Biochemist: The target is the bacterial UPF0235 protein A2945_00530: MKIFVRVKPNAKEERVEKIDPPQGRAGEPHFKVSVKEPPTEGRANWAVERIIGKHFGVPPSRVRIVSGRASREKIVEIM

The starting binder is an antibody Fv: VH: QVQLVQSGAEVKKPGASVKVSCKAFGYTSTIIIIHWVRQAPGQGLEWVGWINLSIDFANYAQKFQGRVTMTRDTSISTAYMELSRLRSDDTAVYYCARMDIIRLALDIWGQGTMVTVSS VL: DIQMTQSPSSVSASVGDRVTIACRASESIGKDLNWYQQRPGKAPQLLIYAASKLQSGVPSRFSGSGSGTDFTLTINSLQPEDFATYYCQQYNVSSWTFGGGTKLEIK

Predicted starting complex, target first:
Amino acid sequence: MKIFVRVKPNAKEERVEKIDPPQGRAGEPHFKVSVKEPPTEGRANWAVERIIGKHFGVPPSRVRIVSGRASREKIVEIM
Amino acid sequence: QVQLVQSGAEVKKPGASVKVSCKAFGYTSTIIIIHWVRQAPGQGLEWVGWINLSIDFANYAQKFQGRVTMTRDTSISTAYMELSRLRSDDTAVYYCARMDIIRLALDIWGQGTMVTVSS
Amino acid sequence: DIQMTQSPSSVSASVGDRVTIACRASESIGKDLNWYQQRPGKAPQLLIYAASKLQSGVPSRFSGSGSGTDFTLTINSLQPEDFATYYCQQYNVSSWTFGGGTKLEIK
């Protein structure tokens, strides 16, 4: 399963919200993911993997950022 | 301190739909994901899917894709599972269960709802 | 599609016996395995999580072991309340699967 994630780093609270896809696009679900970690790629990416695993009922190792590892807009695969 | 209480038994004819409710009591803020698991008479446990109550998103076992819908009403702390186009092999007890999001395990179960599909 | 195979499907034992129940995954799941106990007429209850960790309130006579594909639930010194059906379940992938169950009966 693939999902689209927009990351908000340095958030006060950890949160996942379902959001609408960009106008005129249909497809995979889109989520806004707020993490407390700074926008440093390794820290933010680890936090995204952990919180997505939490909300999708899988270990973090089964959450893979397949695109946008250095971007706040990511494509994430949940195996 | 958390309890899940399910709706009562249902008797349905083939081709109908059934909607089972699962109401949470106690520290309901700890309930993020509800799983649904069924058990046919004399058989083992079968995973149906889950709903994340916080983000209103559900994931279904492939076997049930297209026939099952999971919804929620956060104002009454209630999850629902609807199974359509019922057939006799859907006869089972349907359980809802809370997933402990740290342990990734079903630590609190509802009492089960018997759904009987017969002509 | 991770298949979970339990063996034996049933076992007869006496109070005080030691029983082992096996669970095998069709591919490596690390330690992403839970065990549940279901007494007759009751909902399942979580017994062991992460292959080997006891849920709160579970007696120490229960233990779990294994990693990868082969897992074992052991019950030392069976008690009357332990006669139930036991299920393993994997969460290594988003499509959860249960084993077929092992029914533990009084001899």
């Amino acid at each position: 399963m693939k999902i689209f994630v927009r990351v908000k780093p340095n958030a006060k609270e950890e949160r996942v919200e379902k959001i609408d896809p960009p106008q005129g696009r249909a497809g995979e679900p889109h989520f806004k993911v707020s993490v407390k970690e700074p926008p440093t790629e390794g820290r933010a990416n680890w936090a995204v993997e952990r919180i997505i695993g939490k909300h999708f009922g899988v270990p973090p190792s089964r959450v893979r950022i397949v695109s946008g590892r250095a971007s706040r807009e990511k494509i994430v695969e949940i195996m | 301190q958390v309890q899940l209480v399910q709706s009562g038994a249902e008797v349905k004819k083939p081709g109908a739909s059934v909607k089972v409710s699962c109401k949470a009591f106690g520290y309901t803020s700890t309930i993020i994901i509800i799983h649904w698991v069924r058990q046919a008479p004399g058989q083992g446990l079968e995973w149906v899917g889950w709903i994340n109550l916080s983000i209103d998103f559900a994931n279904y076992a492939q076997k049930f894709q297209g026939r099952v819908t999971m919804t929620r009403d956060t104002s009454i702390s209630t999850a629902y599972m609807e199974l359509s186009r019922l057939r006799s092999d859907d006869t089972a007890v349907y359980y809802c269960a809370r997933m402990d999001i740290i342990r990734l395990a079903l630590d609190i179960w509802g009492q089960g709802t018997m759904v009987t599909v017969s002509s | 599609d991770i298949q979970m195979t339990q063996s034996p499907s049933s076992v007869s034992a006496s109070v005080g016996d030691r029983v082992t129940i096996a669970c095998r995954a069709s591919e490596s799941i690390g330690k992403d395995l839970n065990w549940y106990q279901q007494r007759p007429g009751k909902a399942p209850q979580l017994l062991i999580y992460a292959a080997s960790k006891l849920q709160s309130g579970v007696p120490s006579r229960f233990s779990g072991s294994g990693s990868g594909t082969d897992f074992t639930l052991t019950i030392n010194s069976l008690q009357p309340e332990d006669f139930a059906t036991y299920y393993c379940q994997q969460y290594n992938v988003s499509s959860w699967t249960f084993g077929g169950g092992t029914k533990l009966e009084i001899k």

How does it sit?

Structural biologist: Every structure and binding change here is a computational prediction rather than an observation. H: and L: mark heavy and light chains, numbered sequentially; unprefixed residues are the target's.

In CDR-H2, H:W50, H:I55 and H:F57 cover a hydrophobic patch including V16, F31 and F56, while H:N52 hydrogen-bonds to the H55 backbone. CDR-H3 lies against K54 and the G57–P59 loop, and CDR-L3 reaches R62 and M79. This is our first reference.

Biochemist: H:N52→W + L:S94→K changes that H55 partner and a serine bonded backbone to backbone with M79. Any predicted binding penalty?

Structural biologist: Yes, a large one, with no reliable pose. Tryptophan may be too bulky for the asparagine's place, though either mutation could be responsible.

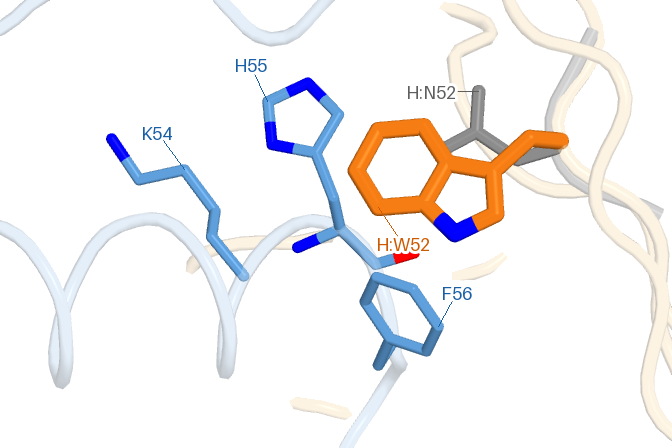
H:N52→W is shown with the old side chain gray, the new orange, and target K54, H55 and F56 blue. These views use one predicted model apiece and draw its polar contacts as dashes; the description keeps to bonds found in a majority of the models.

Biochemist: H:I55 rests on V16 and F31, and H:I101 on K54. Is H:I55→E + H:I101→V bad news for predicted binding?

Structural biologist: Yes, very bad news. The candidate finds no convincing placement, plausibly because burying glutamate against hydrophobic side chains is costly.

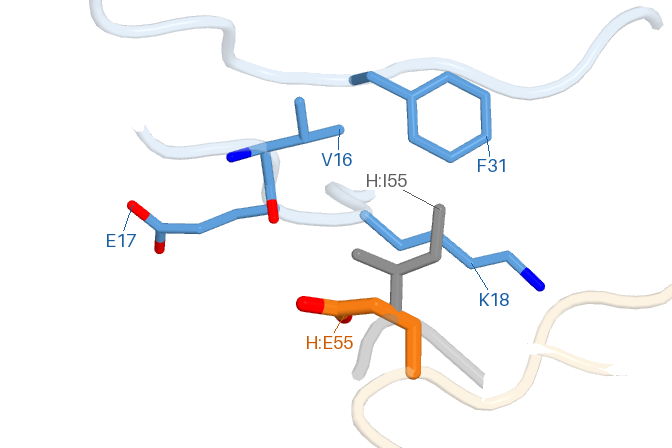
H:I55→E is shown with target V16, K18 and F31.

Biochemist: Is modelled binding enhanced by H:N52→L + H:I101→L, at the H55 hydrogen bond and the K54 contact?

Structural biologist: No, greatly diminished, and the pose is uncertain. Leucine is near asparagine's size but its side chain cannot hydrogen-bond, so polarity may matter at H:52.

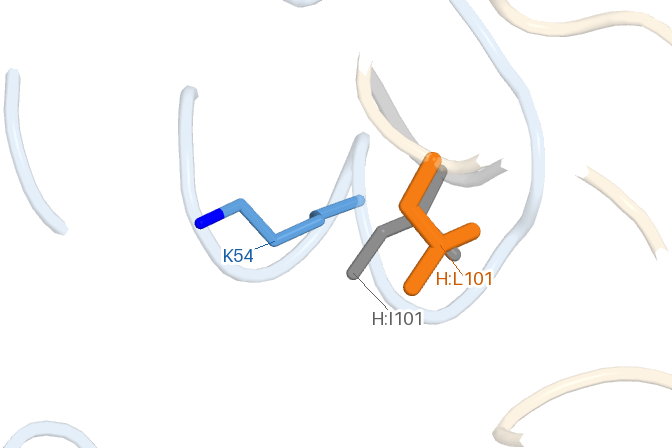
H:I101→L is shown beside target K54.

Biochemist: L:K31 has no steady contact, and L:Y91 leans on P59. Any computed penalty from L:K31→N + L:Y91→F?

Structural biologist: None; it's a bonus, and this becomes the reference. L:N31 stays unengaged, while the L:F91 backbone hydrogen-bonds to R62 and L:N92 loses its bonds there. H:I33 shifts from H55 to F56, H:I32 meets K54, and H:F57 reaches K18. The gain may reflect this resettling, but neither mutation can be credited alone.

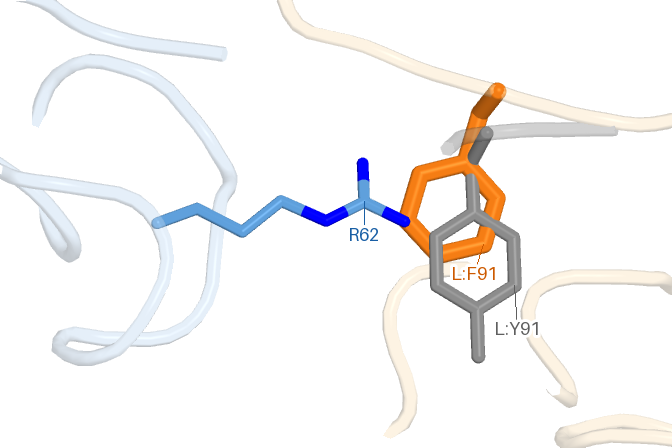
L:Y91→F is shown beside target R62.

Biochemist: H:S54 grazes H55, and H:L104 lies across G57, V58 and P59. Is H:S54→N + H:L104→D bad news?

Structural biologist: Yes, predicted binding is far worse, with no dependable pose. Aspartate probably suits that nonpolar loop poorly, shedding water without gaining a partner.

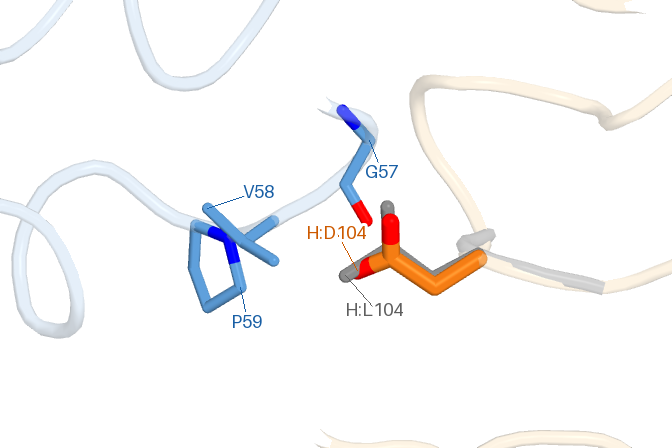
H:L104→D is shown with target G57, V58 and P59.

Biochemist: L:D32 forms a salt bridge with R62, and L:V93 nestles among M1, F56, I78 and M79. Does L:D32→L + L:V93→T enhance predicted binding?

Structural biologist: No, it falls sharply, and no clear pose emerges. Losing the charge pair could hurt, as could putting a hydroxyl into a hydrophobic pocket.

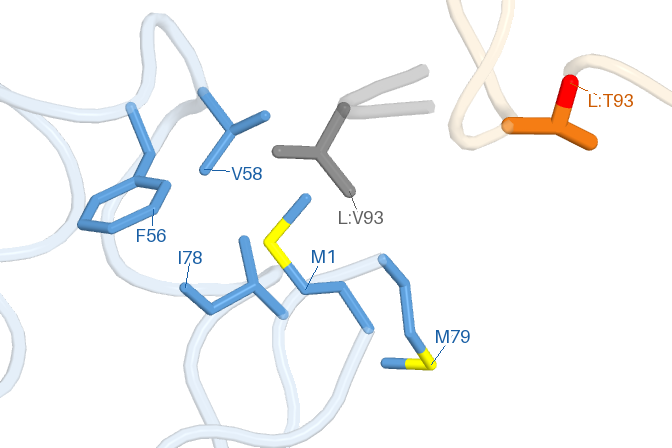
L:V93→T is shown with target M1, F56, I78 and M79.

Biochemist: H:L104→I + L:D32→N alters the G57–P59 contact and the R62 salt bridge. Any expected penalty?

Structural biologist: None to speak of, and no bonus, so the reference stays. The pose differs, however: H:I104 meets F31 and H55, and L:N32 hydrogen-bonds to the V16 backbone. The tie therefore doesn't show that the original arrangement tolerates these mutations.

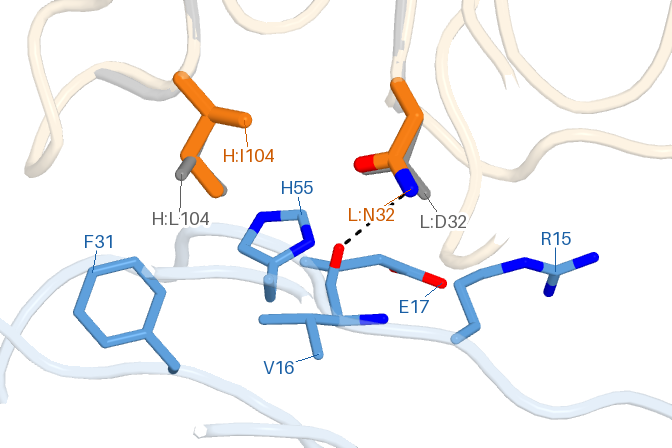
H:L104→I + L:D32→N is shown with target V16, F31 and H55.

Biochemist: H:I55 covers V16 and F31, and the L:F91 backbone holds R62. Is H:I55→Q + L:F91→Q bad news for modelled binding?

Structural biologist: Yes, very bad, leaving no trustworthy pose. Even an uncharged polar residue may suit that patch poorly, and the ring at L:91 may help support its loop.

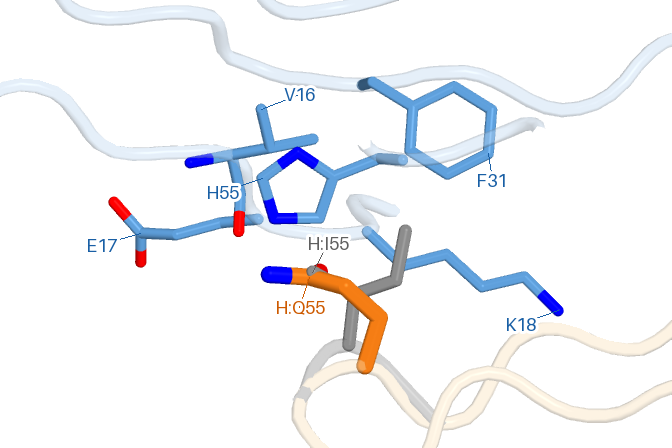
H:I55→Q is shown with target V16, F31 and H55.

Biochemist: H:M99 touches G57, and H:I101 touches K54. Is predicted binding enhanced by H:M99→T + H:I101→D?

Structural biologist: No, essentially unaltered, so we keep the reference. H:T99 has no steady contact, and H:D101 only brushes K54 despite their opposite charges. Meanwhile H:I32 meets H55, and L:V93 gains a backbone hydrogen bond with M79. Either the old contacts matter little or these compensate.

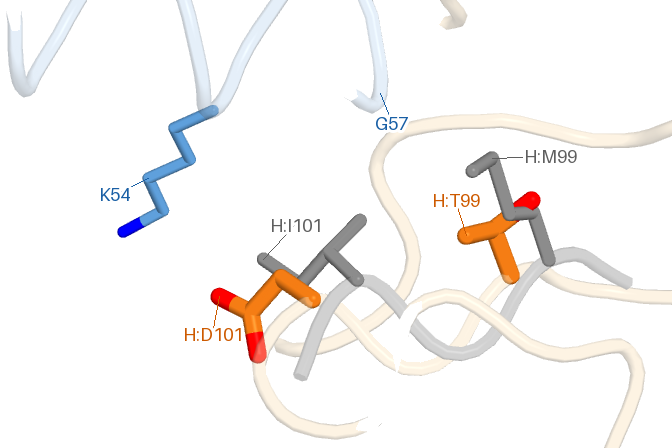
H:M99→T + H:I101→D is shown with target K54 and G57.

Biochemist: Any predicted penalty from H:I55→V + L:V93→L, on the V16/F31 patch and in the pocket by F56 and I78?

Structural biologist: Yes, a heavy one, without a credible pose. Both residues stay hydrophobic, so shape seems important: valine may fall short of the patch, or leucine may crowd the pocket.

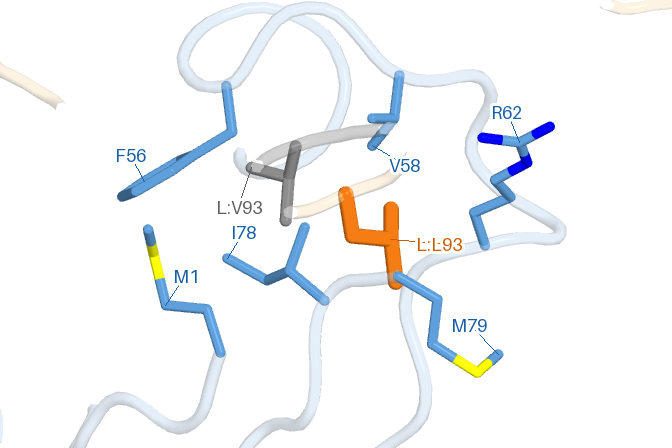
L:V93→L is shown with target M1, F56, I78 and M79.

Biochemist: H:F57 contacts K18, P29, F31 and F56, while L:F91 bonds to R62. Is H:F57→M + L:F91→G bad news?

Structural biologist: Yes, computed binding drops steeply and the placement is unresolved. Methionine may not replace a flat ring among aromatic neighbours, and glycine could loosen CDR-L3.

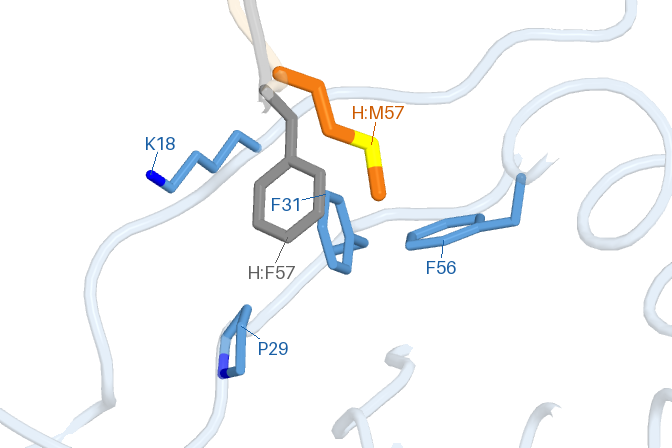
H:F57→M is shown with target K18, P29, F31 and F56.

Biochemist: Neither H:I31 nor H:L53 steadily touches the target. Does H:I31→V + H:L53→V enhance predicted binding?

Structural biologist: Yes, it does, making this the reference. H:V31 now sits against K54 and H55, while H:V53 remains unengaged. H:I32 lets go of K54, and H:I33 of F56. Smaller side chains perhaps let CDR-H1 settle differently against the helix, though their contributions can't be separated.

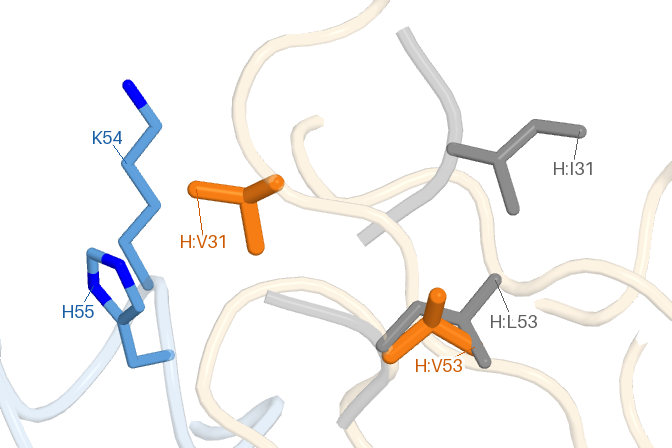
H:I31→V + H:L53→V is shown with target K54 and H55.

Biochemist: H:F57 now touches M1 alongside its other partners, and L:W96 skims G57. Any modelled penalty from H:F57→M + L:W96→T?

Structural biologist: Yes, a severe one, with no settled pose. Both candidates carrying H:M57 fare badly, suggesting the ring matters, but each also removes another aromatic residue.

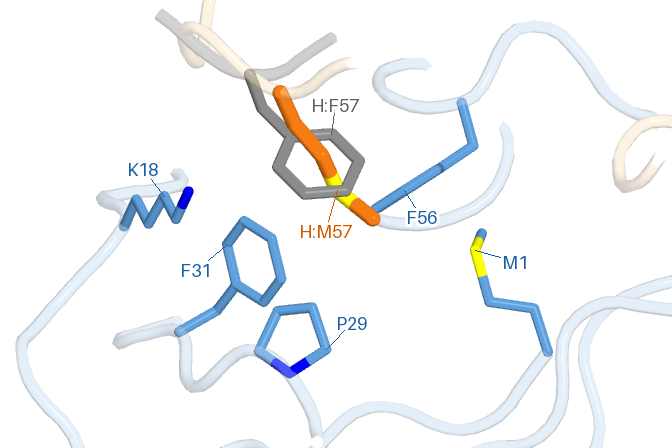
H:F57→M is shown with target M1, P29, F31 and F56.

Biochemist: H:D107 has no stable contact, and L:N92 lightly touches V58, R62 and M79. Is H:D107→P + L:N92→S bad news for predicted binding?

Structural biologist: No, it's good news, and this becomes the reference. H:P107 has no stable contact either, and L:S92 brushes the same residues, so contacts don't explain the gain. Proline might restrain CDR-H3, but that is conjecture.

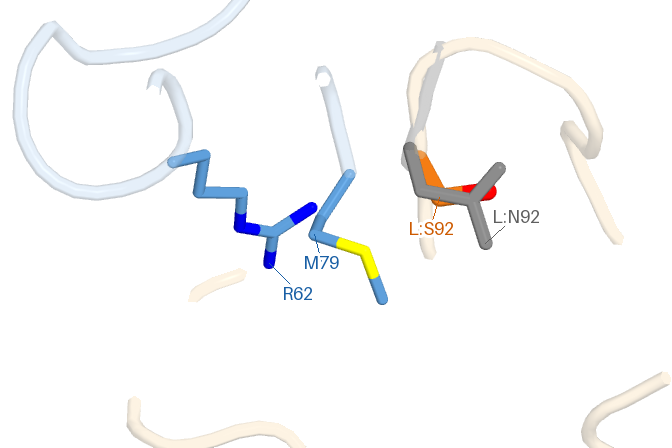
L:N92→S is shown with target R62 and M79.

Biochemist: H:N52 still bonds to the H55 backbone, whereas L:Q55 has no steady partner. Is computed binding enhanced by H:N52→S + L:Q55→H?

Structural biologist: No, much diminished, with no reliable placement. Suspicion falls on H:52, the contacting position: serine can hydrogen-bond but may be too short to reach.

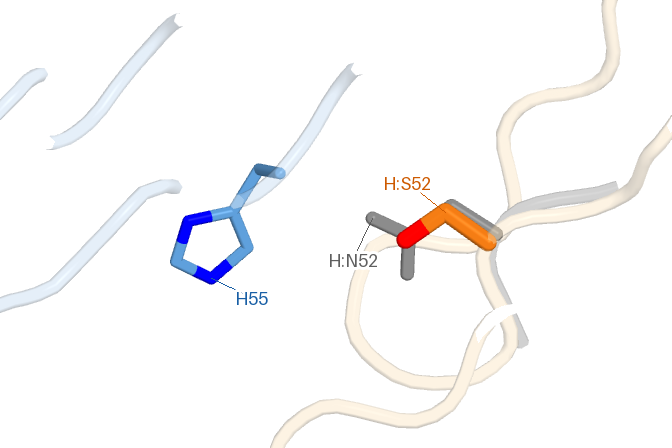
H:N52→S is shown beside target H55.

Biochemist: H:N52→S + L:W96→V changes that same bonding residue and a tryptophan now without steady contact. Any predicted penalty?

Structural biologist: Yes, a large one, and again no clear pose. Larger, nonpolar and shorter replacements at H:52 all accompany steep losses, which points to asparagine's reach and polarity, although none is tested alone.

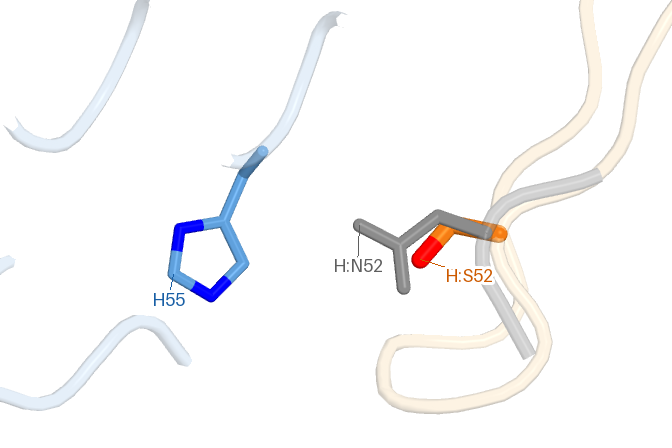
H:N52→S is shown with target H55.

Biochemist: H:M99 rests on G57, and L:W96 remains unengaged. Is H:M99→H + L:W96→V bad news for expected binding?

Structural biologist: Yes, it's worse. The binder adopts another pose, with H:H99 hydrogen-bonding to the H55 backbone. Histidine may favor that shift, or the tryptophan may normally brace the binder's own loops.

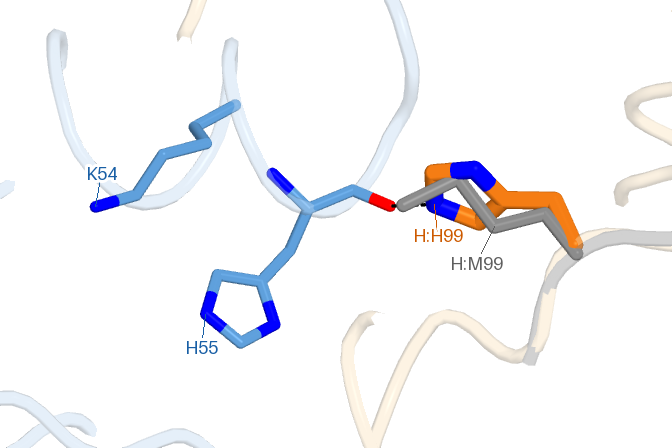
H:M99→H is shown with target K54 and H55.

Biochemist: H:I55 contacts V16, F31 and H55, and L:D32 pairs with R62. Does H:I55→E + L:D32→A enhance predicted binding?

Structural biologist: No, it is greatly diminished, without a convincing pose. A charge on the hydrophobic patch and a missing salt bridge are both plausible causes.

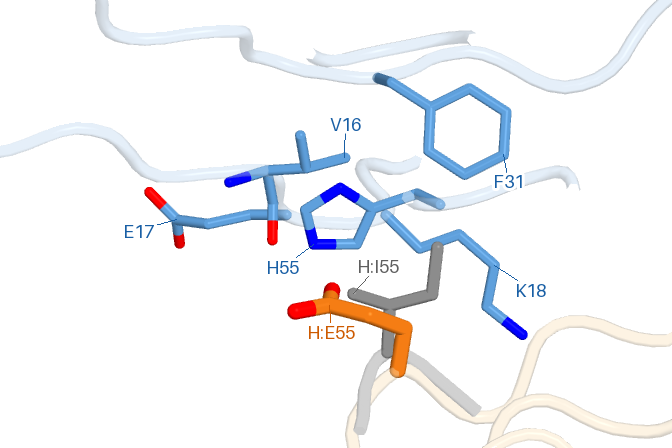
H:I55→E is shown with target V16, F31 and H55.

Biochemist: Which design is best overall?

Structural biologist: The one carrying H:I31→V + H:L53→V + H:D107→P + L:K31→N + L:Y91→F + L:N92→S. It has a confidently modelled interface and is predicted to bind far better than the start: VH: QVQLVQSGAEVKKPGASVKVSCKAFGYTSTVIIIHWVRQAPGQGLEWVGWINVSIDFANYAQKFQGRVTMTRDTSISTAYMELSRLRSDDTAVYYCARMDIIRLALPIWGQGTMVTVSS VL: DIQMTQSPSSVSASVGDRVTIACRASESIGNDLNWYQQRPGKAPQLLIYAASKLQSGVPSRFSGSGSGTDFTLTINSLQPEDFATYYCQQFSVSSWTFGGGTKLEIK

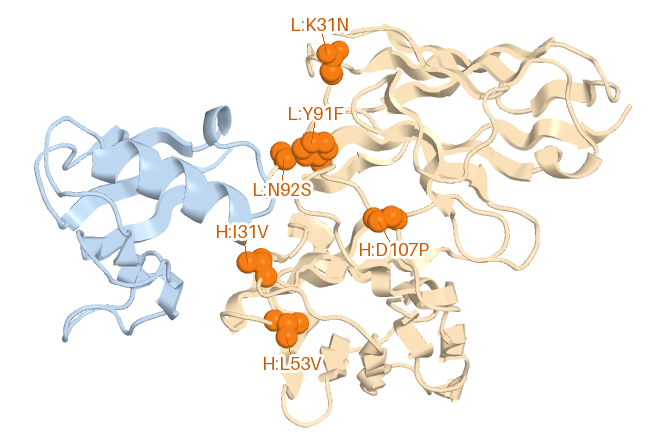
The whole complex shows the target pale blue, the binder pale orange and side chains changed from the start as orange spheres.

Biochemist: So what does this target want from a binder?

Structural biologist: The predictions favor closely fitted hydrophobic side chains: isoleucine at H:55 over V16 and F31, aromatic rings at H:50 and H:57 around F56, leucine at H:104 along G57–P59, and valine at L:93 in the pocket by I78. Around these, they favor asparagine at H:52 for the H55 backbone and aspartate at L:32 for R62, with backbone hydrogen bonds from L:F91 to R62, L:V93 to M79 and H:D56 to K18.

They argue against putting charged or polar groups on the hydrophobic patches, resizing the residues that fit there, or removing the polar anchors. H:99 and H:101 look more forgiving. The predicted gains come mostly from modest changes around the core, such as a pair that brings H:V31 against K54 and H55. Because the mutations come in pairs, each single-position preference remains an inference.